Interviewer: How does the starting nanobody sit on its target, an acyl-CoA thioester hydrolase from Pseudomonadota?

Target: MSETTAPAAPTEPRGDLCIRTLAMPADTNANGDIFGGWLLSQMDVGGGVFAAKVAKSRTVTVAIEAMNFRKAVYVGDLVSVYAHLVRIGRTSMTVRLEAWVVRRREEQPILVTDGNFTYVSIDDDGRPQPIKRDGAITT

Starting nanobody: QVQLVESGGGLVQPGGSLRLSCAASRSLSDFLLMGWYRQAPGKERESVASHMLDDNIDYADSVKGRFTISRDNAKNTVYLQMNSLKPEDTAVYYCTTIGLERLKRSWGQGTQVTVSS

Computed backbone of the complex, before any changes:
Amino acid sequence: MSETTAPAAPTEPRGDLCIRTLAMPADTNANGDIFGGWLLSQMDVGGGVFAAKVAKSRTVTVAIEAMNFRKAVYVGDLVSVYAHLVRIGRTSMTVRLEAWVVRRREEQPILVTDGNFTYVSIDDDGRPQPIKRDGAITT
Amino acid sequence: QVQLVESGGGLVQPGGSLRLSCAASRSLSDFLLMGWYRQAPGKERESVASHMLDDNIDYADSVKGRFTISRDNAKNTVYLQMNSLKPEDTAVYYCTTIGLERLKRSWGQGTQVTVSS
């Protein structure tokens, strides 16, 4: 599109590093491009780890929204996923996830994709439960 | 607050050699990437050599086979061995790192390398 509606890209990661993973040849299409679905799965793994720590419980992903697909990921990229809390409700939280790569010939790290992932705390029966709020949430 | 201090630059004849050193204020294990850029007068700064993680090294095509990046973890020091130097290698050489956790890039002050007869 000639005019972007995406927010301006941040110049450095925000939040906590949650997962770092290597894009492998098995994750590519015939043109050598990493499948977007693979990247989303890595972001969701990272976000799930973050959400489980905040909720001190099992969590499930219930929504993904406000995604910005900014740059392609290639084989050999080491993808770093950062998470920060956008909001927290009674049983749910929304986490902003940022996927970053470093390329040796680029002076700046590259934000390749970011989006909001919403997680719900669940009990042992898989039912939503309140997130414990007896202390300050730290990120 | 990573500080990088380069040394080893100077004037050398074509075909000569120099070894650049970069002393880091932190353990080299704190870095995702350690490397060297250079900037010739009137040109954009370009990557020369980089070491990512333990065994992932990249060189600019113009220096392959002539330059070697290495490190000494005990001394928190990164090296650039430059052999078979050419006048086109004349530039200010900068040490650079990218922090492992925050992906923050840091730069040294630069050291001048001049290759001339």
């Amino acid at each position: 599109m000639s005019e972007t509606t995406a927010p301006a890209a941040p110049t450095e990661p925000r939040g906590d590093l949650c997962i770092r993973t290597l894009a492998m040849p098995a994750d590519t299409n015939a043109n050598g491009d990493i499948f977007g679905g693979w990247l989303l799965s890595q972001m969701d793994v990272g976000g799930g780890v973050f959400a489980a720590k905040v909720a001190k419980s099992r969590t499930v992903t219930v929504a993904i929204e406000a995604m910005n697909f900014r740059k392609a990921v290639y084989v050999g990229d080491l993808v770093s996923v950062y998470a920060h809390l956008v909001r927290i409700g009674r049983t749910s939280m929304t986490v902003r996830l940022e996927a970053w790569v470093v390329r040796r010939r680029e002076e700046q790290p590259i934000l390749v994709t970011d989006g909001n992932f919403t997680y719900v705390s669940i009990d042992d029966d898989g039912r939503p439960q309140p997130i414990k709020r007896d202390g300050a949430i730290t990120t | 607050q990573v500080q990088l201090v380069e040394s080893g630059g100077g004037l050398v004849q074509p075909g000569g050699s120099l070894r650049l050193s970069c002393a880091a204020s932190r353990s080299l294990s704190d870095f995702l990437l350690m490397g060297w850029y250079r900037q010739a007068p009137g040109k954009e700064r370009e990557s020369v050599a980089s070491h990512m993680l333990d065994d992932n090294i990249d060189y600019a095509d113009s220096v392959k086979g002539r330059f070697t990046i290495s490190r000494d973890n005990a001394k928190n020091t990164v090296y650039l061995q430059m052999n078979s130097l050419k006048p086109e290698d004349t530039a200010v050489y900068y040490c650079t790192t990218i922090g492992l956790e925050r992906l923050k890039r840091s730069w040294g002050q630069g050291t001048q390398v001049t290759v001339s007869s």

Designer: It covers several strands and neighbouring loops. Its CDR3 reaches target Pro13, Arg20, Tyr82 and Val102, while CDR2 and the framework meet the loop bearing target Arg104, Arg105 and Glu107. Numbering is sequential along each chain. All structures and binding outcomes here are computed, not measured.

Interviewer: Binder Ile57, in CDR2, grazes target Arg104. What happens to binding with p.Ile57Leu?

Designer: It probably stays level, so the starting design stands. Leucine makes the same marginal contact, which suggests little depends on it.

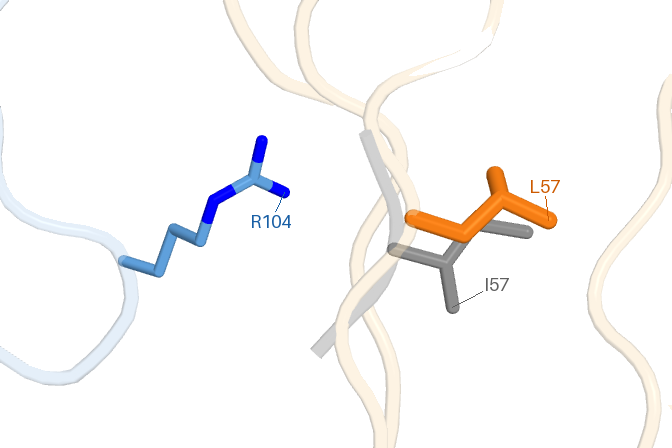
The p.Ile57Leu substitution, with the old side chain gray, the new one orange and target Arg104 blue. The close-ups each come from a single predicted structure, whose polar contacts are dashed; the description keeps to bonds found in a majority of the models.

Interviewer: Binder Arg102, in CDR3, hydrogen-bonds to the target backbone at Pro13 and Gly15 and rests against target Tyr82. Does p.Arg102Thr favour binding or disfavour it?

Designer: The prediction disfavours it. Threonine only skims target Pro13 and Tyr82, and is probably too short to supply those bonds.

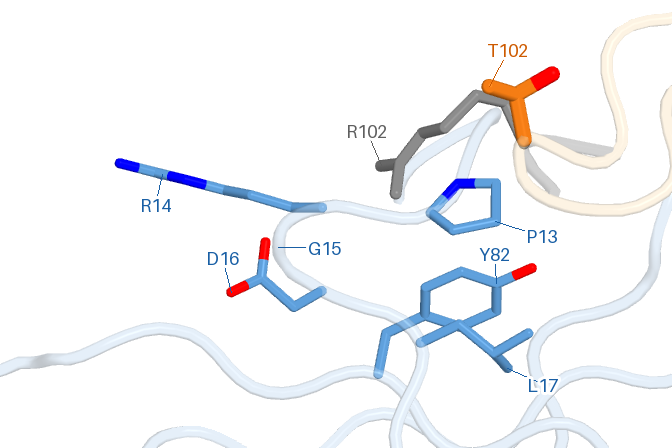
The p.Arg102Thr substitution beside target Pro13, Gly15 and Tyr82.

Interviewer: Binder Asp58, in CDR2, lies against target Arg104 and forms a salt bridge with target Arg105. After p.Asp58Trp, how well does the nanobody bind?

Designer: Probably far less well. No reliable placement emerges, but losing the charge pair and adding a bulky ring could both contribute.

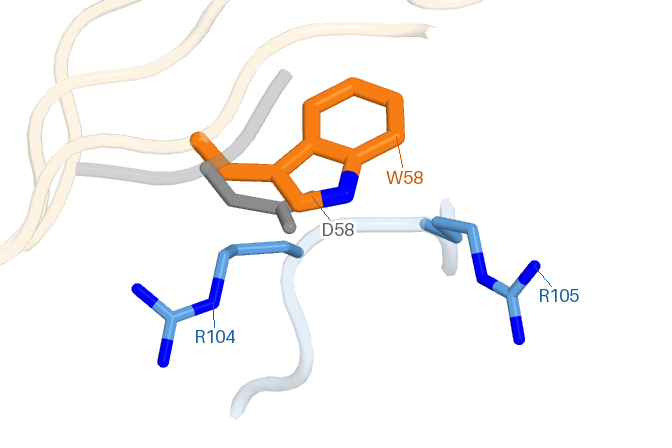
The p.Asp58Trp substitution with target Arg104 and Arg105.

Interviewer: And p.Arg102Met, replacing the arginine that bonds to target Pro13 and Gly15: good idea or bad?

Designer: Bad idea; predicted binding drops. Methionine still meets target Tyr82 but cannot donate those hydrogen bonds, and binder Leu103 loses contact with target Trp100. A long nonpolar chain seems insufficient.

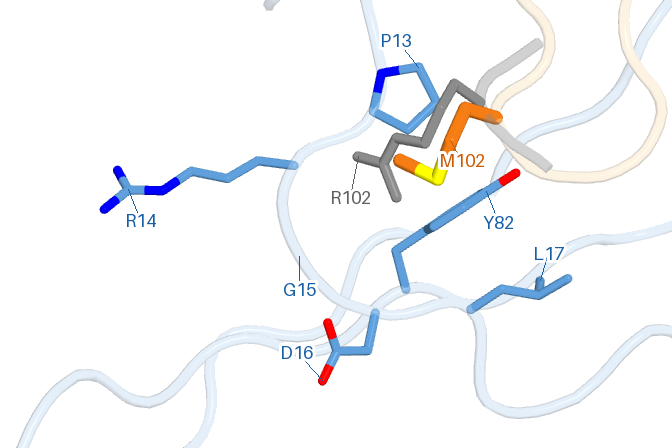
The p.Arg102Met substitution near target Pro13, Gly15 and Tyr82.

Interviewer: Binder Asn56, in CDR2, hydrogen-bonds to target Arg104. Does p.Asn56Leu compromise recognition?

Designer: No, predicted recognition is about the same, and asparagine stays. Leucine merely brushes that arginine, so the hydrogen bond appears dispensable.

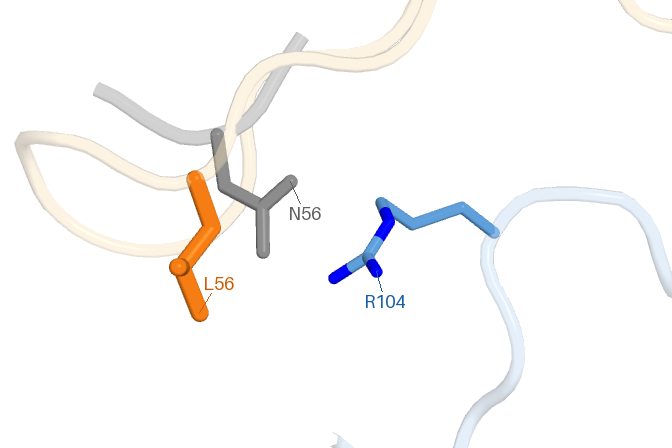
The p.Asn56Leu substitution beside target Arg104.

Interviewer: What happens when p.Asp58Ala replaces the aspartate paired with target Arg105?

Designer: Binding probably deteriorates sharply, with no dependable bound arrangement. Since small alanine fares as badly as large tryptophan, losing the aspartate is a likelier explanation than crowding alone.

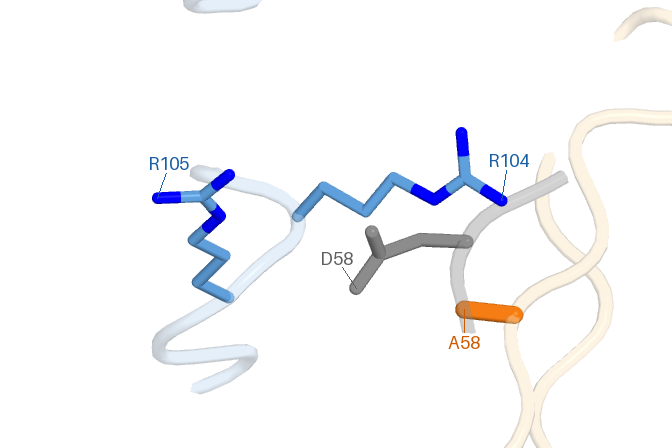
The p.Asp58Ala substitution with target Arg104 and Arg105.

Interviewer: Does p.Arg102Tyr, putting a ring where arginine meets target Pro13, Gly15 and Tyr82, favour binding or disfavour it?

Designer: It is predicted to disfavour it strongly. The nanobody's position becomes uncertain; presumably a rigid ring cannot reproduce arginine's flexible reach and hydrogen bonding.

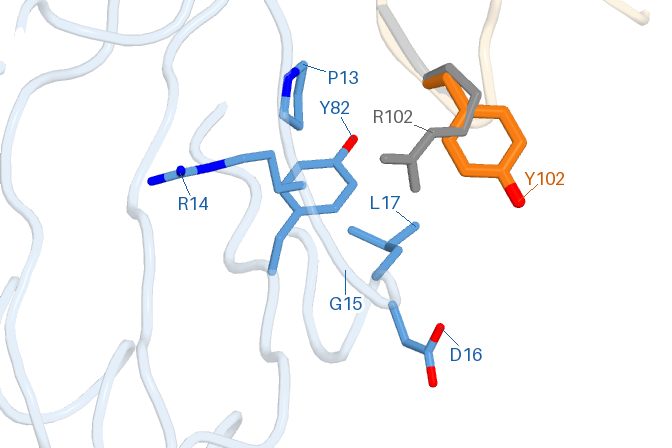
The p.Arg102Tyr substitution with target Pro13, Gly15 and Tyr82.

Interviewer: Binder Leu100, in CDR3, hydrogen-bonds through its backbone to target Arg20. How well does the p.Leu100Ala variant bind?

Designer: Probably better than before, making it the best design so far. The backbone bond survives. Binder Leu32 gains contact with target Arg20 and Leu78, and binder Met52 with that same leucine, while binder Leu33, Ser50 and Asn56 lose contacts with target Arg104. The smaller side chain may let the nanobody settle toward the strands.

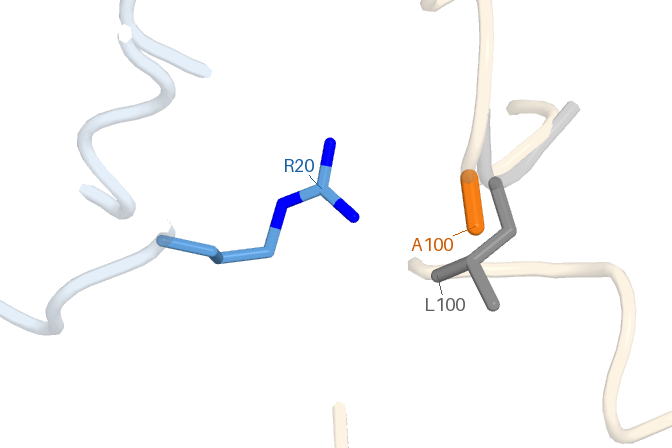
The p.Leu100Ala substitution beside target Arg20.

Interviewer: In that design, binder Leu33 in CDR1 grazes target Val102, and binder Arg102 still bonds to the target backbone. Is p.Leu33Thr + p.Arg102Phe a good idea or bad?

Designer: Bad idea; predicted binding drops steeply. Threonine remains marginal, while phenylalanine loses the hydrogen bonds and only brushes target Pro13 and Tyr82. Earlier variants point to the missing arginine, though this pair does not separate the effects.

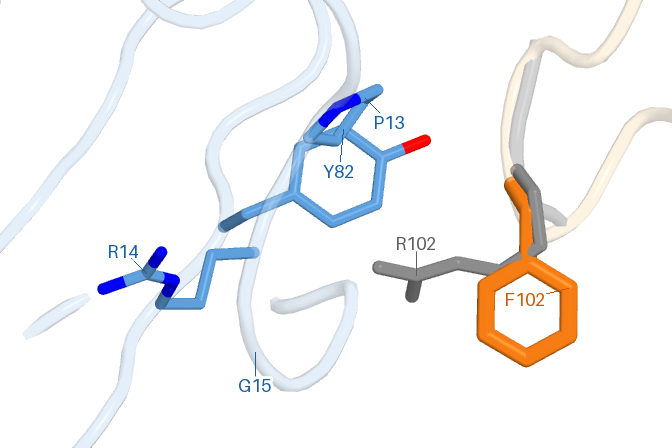
The p.Arg102Phe substitution near target Pro13, Gly15 and Tyr82.

Interviewer: Binder Glu101, in CDR3, uses its backbone to hydrogen-bond to target Tyr82. Does p.Glu101Arg compromise recognition?

Designer: No, recognition is predicted to be essentially unaffected, and glutamate stays. Arginine keeps the bond, and the charge reversal probably matters little because the backbone makes the contact.

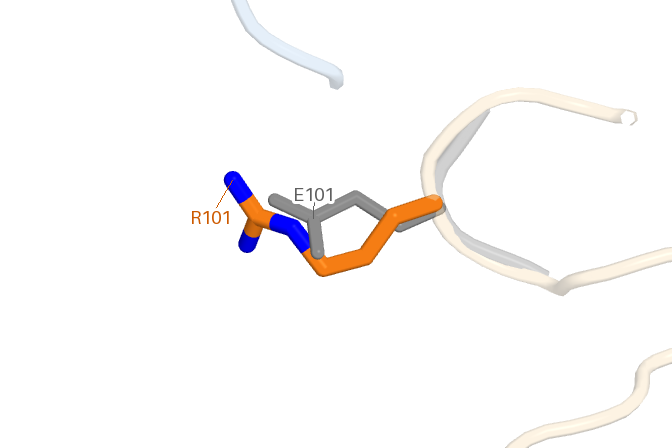
A close-up of the p.Glu101Arg substitution.

Interviewer: Binder Leu32, in CDR1, now nestles against target Arg20, Leu78 and Val102. What happens with p.Leu32Arg?

Designer: Binding probably deteriorates greatly. No convincing placement emerges, plausibly because a positive charge suits neither the nonpolar patch nor the target arginine beside it.

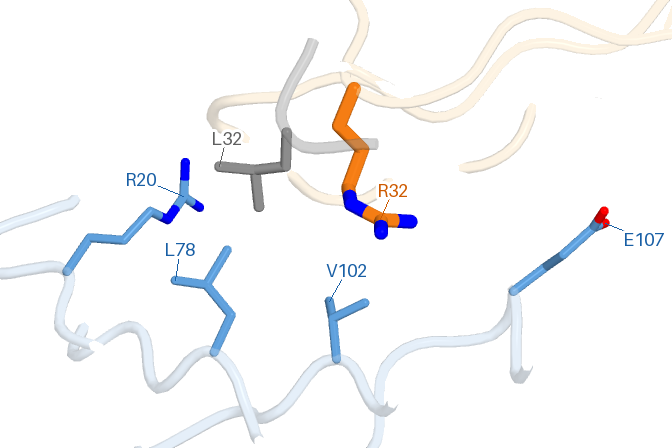
The p.Leu32Arg substitution with target Arg20, Leu78, Val102 and Glu107.

Interviewer: Does p.Leu32Ile, replacing the same leucine on that patch, favour binding or disfavour it?

Designer: The prediction favours it, and it joins p.Leu100Ala in the best design so far. Isoleucine touches the same target residues, so the contacts do not explain the gain. Its different branching may fit more snugly.

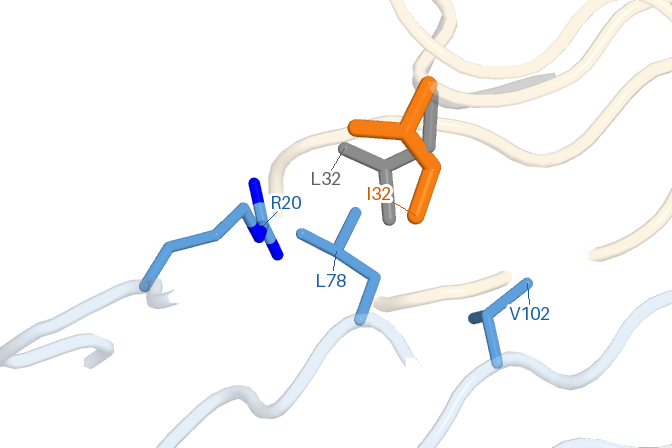
The p.Leu32Ile substitution beside target Arg20, Leu78 and Val102.

Interviewer: Binder Ile32 now occupies that patch, while binder Asp54 in CDR2 has no lasting target contact. After p.Ile32Val + p.Asp54Pro, how well does the nanobody bind?

Designer: Probably better than before, and both are carried forward. Valine keeps target Arg20 and Leu78 but gives up target Val102, which binder Met52 now reaches. Proline grazes target Leu22, and binder Leu53 loses contact with target Leu78. Repacking or a stiffer CDR2 could explain the gain, but neither substitution can be credited alone.

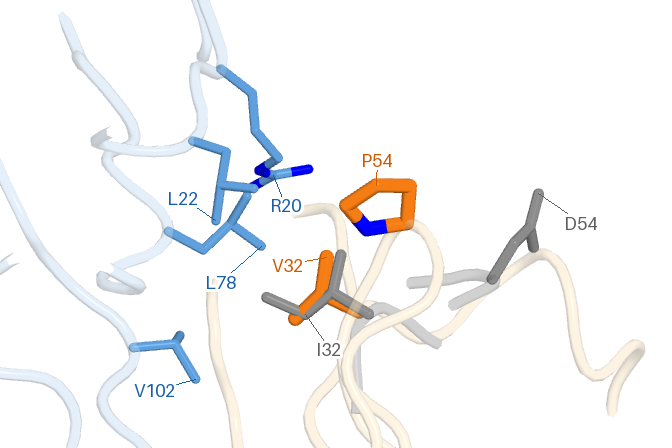
The p.Ile32Val + p.Asp54Pro substitutions with target Arg20, Leu22, Leu78 and Val102.

Interviewer: With binder Val32 against target Arg20 and Leu78, is p.Val32Lys a good idea or bad?

Designer: Bad idea; expected binding falls sharply, and the bound arrangement is uncertain. As with arginine here, a long, positive side chain seems poorly suited to the patch.

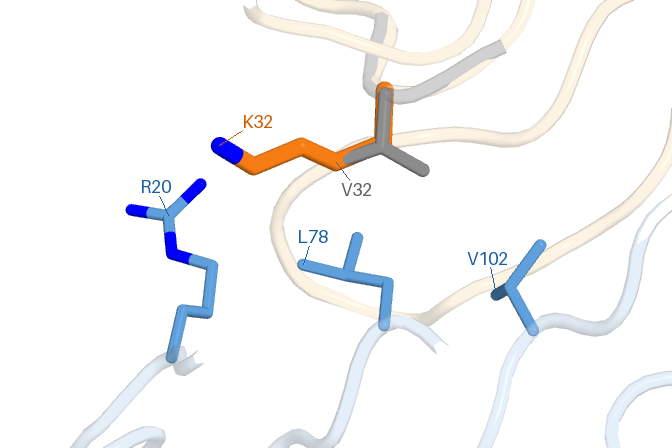
The p.Val32Lys substitution with target Arg20, Leu78 and Val102.

Interviewer: Binder Asp58 pairs with target Arg105, and binder Arg102 meets target Pro13, Gly15 and Tyr82. Does p.Asp58Asn + p.Arg102Lys compromise recognition?

Designer: Yes, severely, according to the prediction. Asparagine still touches target Arg104 but loses the salt bridge, lysine retains only the bond to target Gly15, and binder Ser47 loses contact with target Arg105. Both replacements resemble the originals yet lack part of their chemistry, so either or both could be responsible.

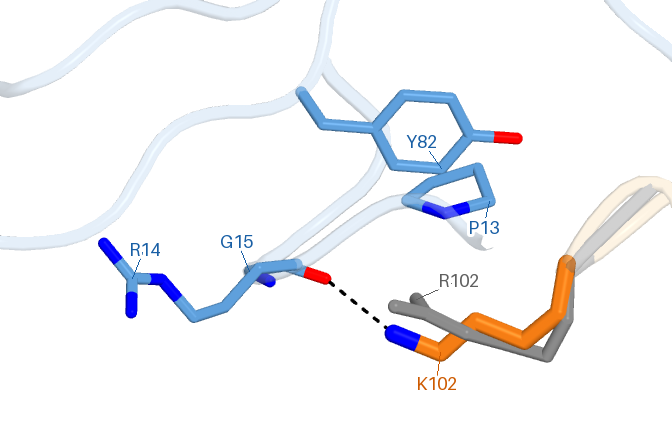
The p.Arg102Lys substitution near target Pro13, Gly15 and Tyr82.

Interviewer: Binder Asn56 now lightly touches target Leu22. What happens with p.Asn56Val?

Designer: Binding probably stays level, so asparagine remains. Valine sits more fully against that leucine, but the added nonpolar contact apparently brings little net benefit.

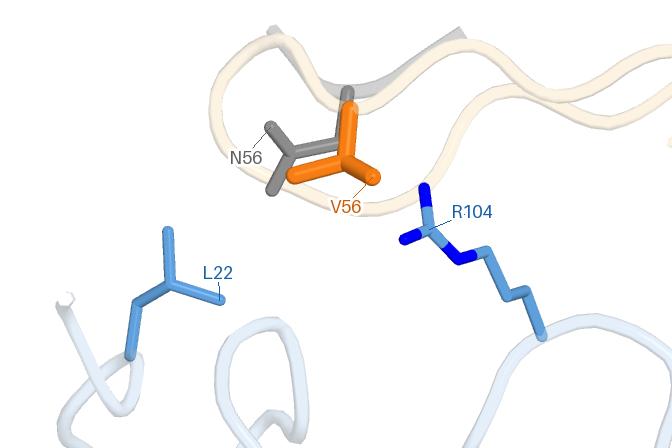
The p.Asn56Val substitution with target Leu22 and Arg104.

Interviewer: Which design is best overall?

Designer: The one carrying p.Leu32Val + p.Asp54Pro + p.Leu100Ala. It is predicted to bind far better than the start, with a confidently modelled interface.

Final nanobody: QVQLVESGGGLVQPGGSLRLSCAASRSLSDFVLMGWYRQAPGKERESVASHMLPDNIDYADSVKGRFTISRDNAKNTVYLQMNSLKPEDTAVYYCTTIGAERLKRSWGQGTQVTVSS

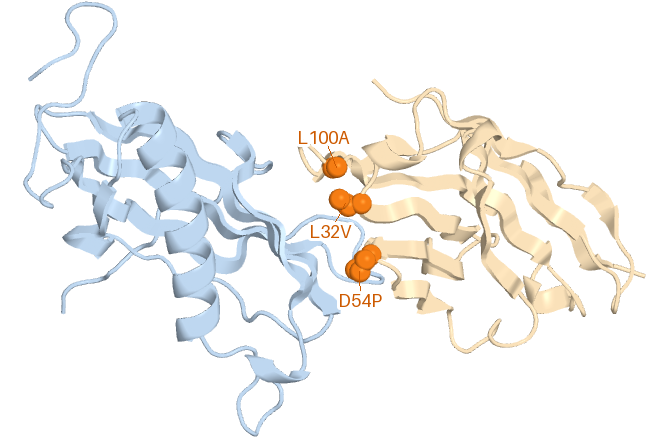
The final complex, with the target pale blue, the binder pale orange and the side chains from p.Leu32Val + p.Asp54Pro + p.Leu100Ala as orange spheres.

Interviewer: What does this target want from a binder?

Designer: The predictions favour two polar anchors: binder Asp58, whose negative charge pairs with target Arg105, and binder Arg102, which reaches the target backbone at Pro13 and Gly15. Every variant replacing either fares worse. They also favour a branched nonpolar residue at binder position 32, against target Arg20 and Leu78, and alanine over leucine at binder position 100. Binder Val32 and Pro54 are supported only as a pair.

In the model, binder Leu103 lies among target Pro13, Tyr82, Trp100, Val102 and Pro109, and binder Arg45 forms a salt bridge with target Glu107, though no variant tests either. Binder positions 56, 57 and 101 tolerate the substitutions tried. For predicted binding, the things to avoid are a long, positive side chain at binder position 32 and the loss of either anchor.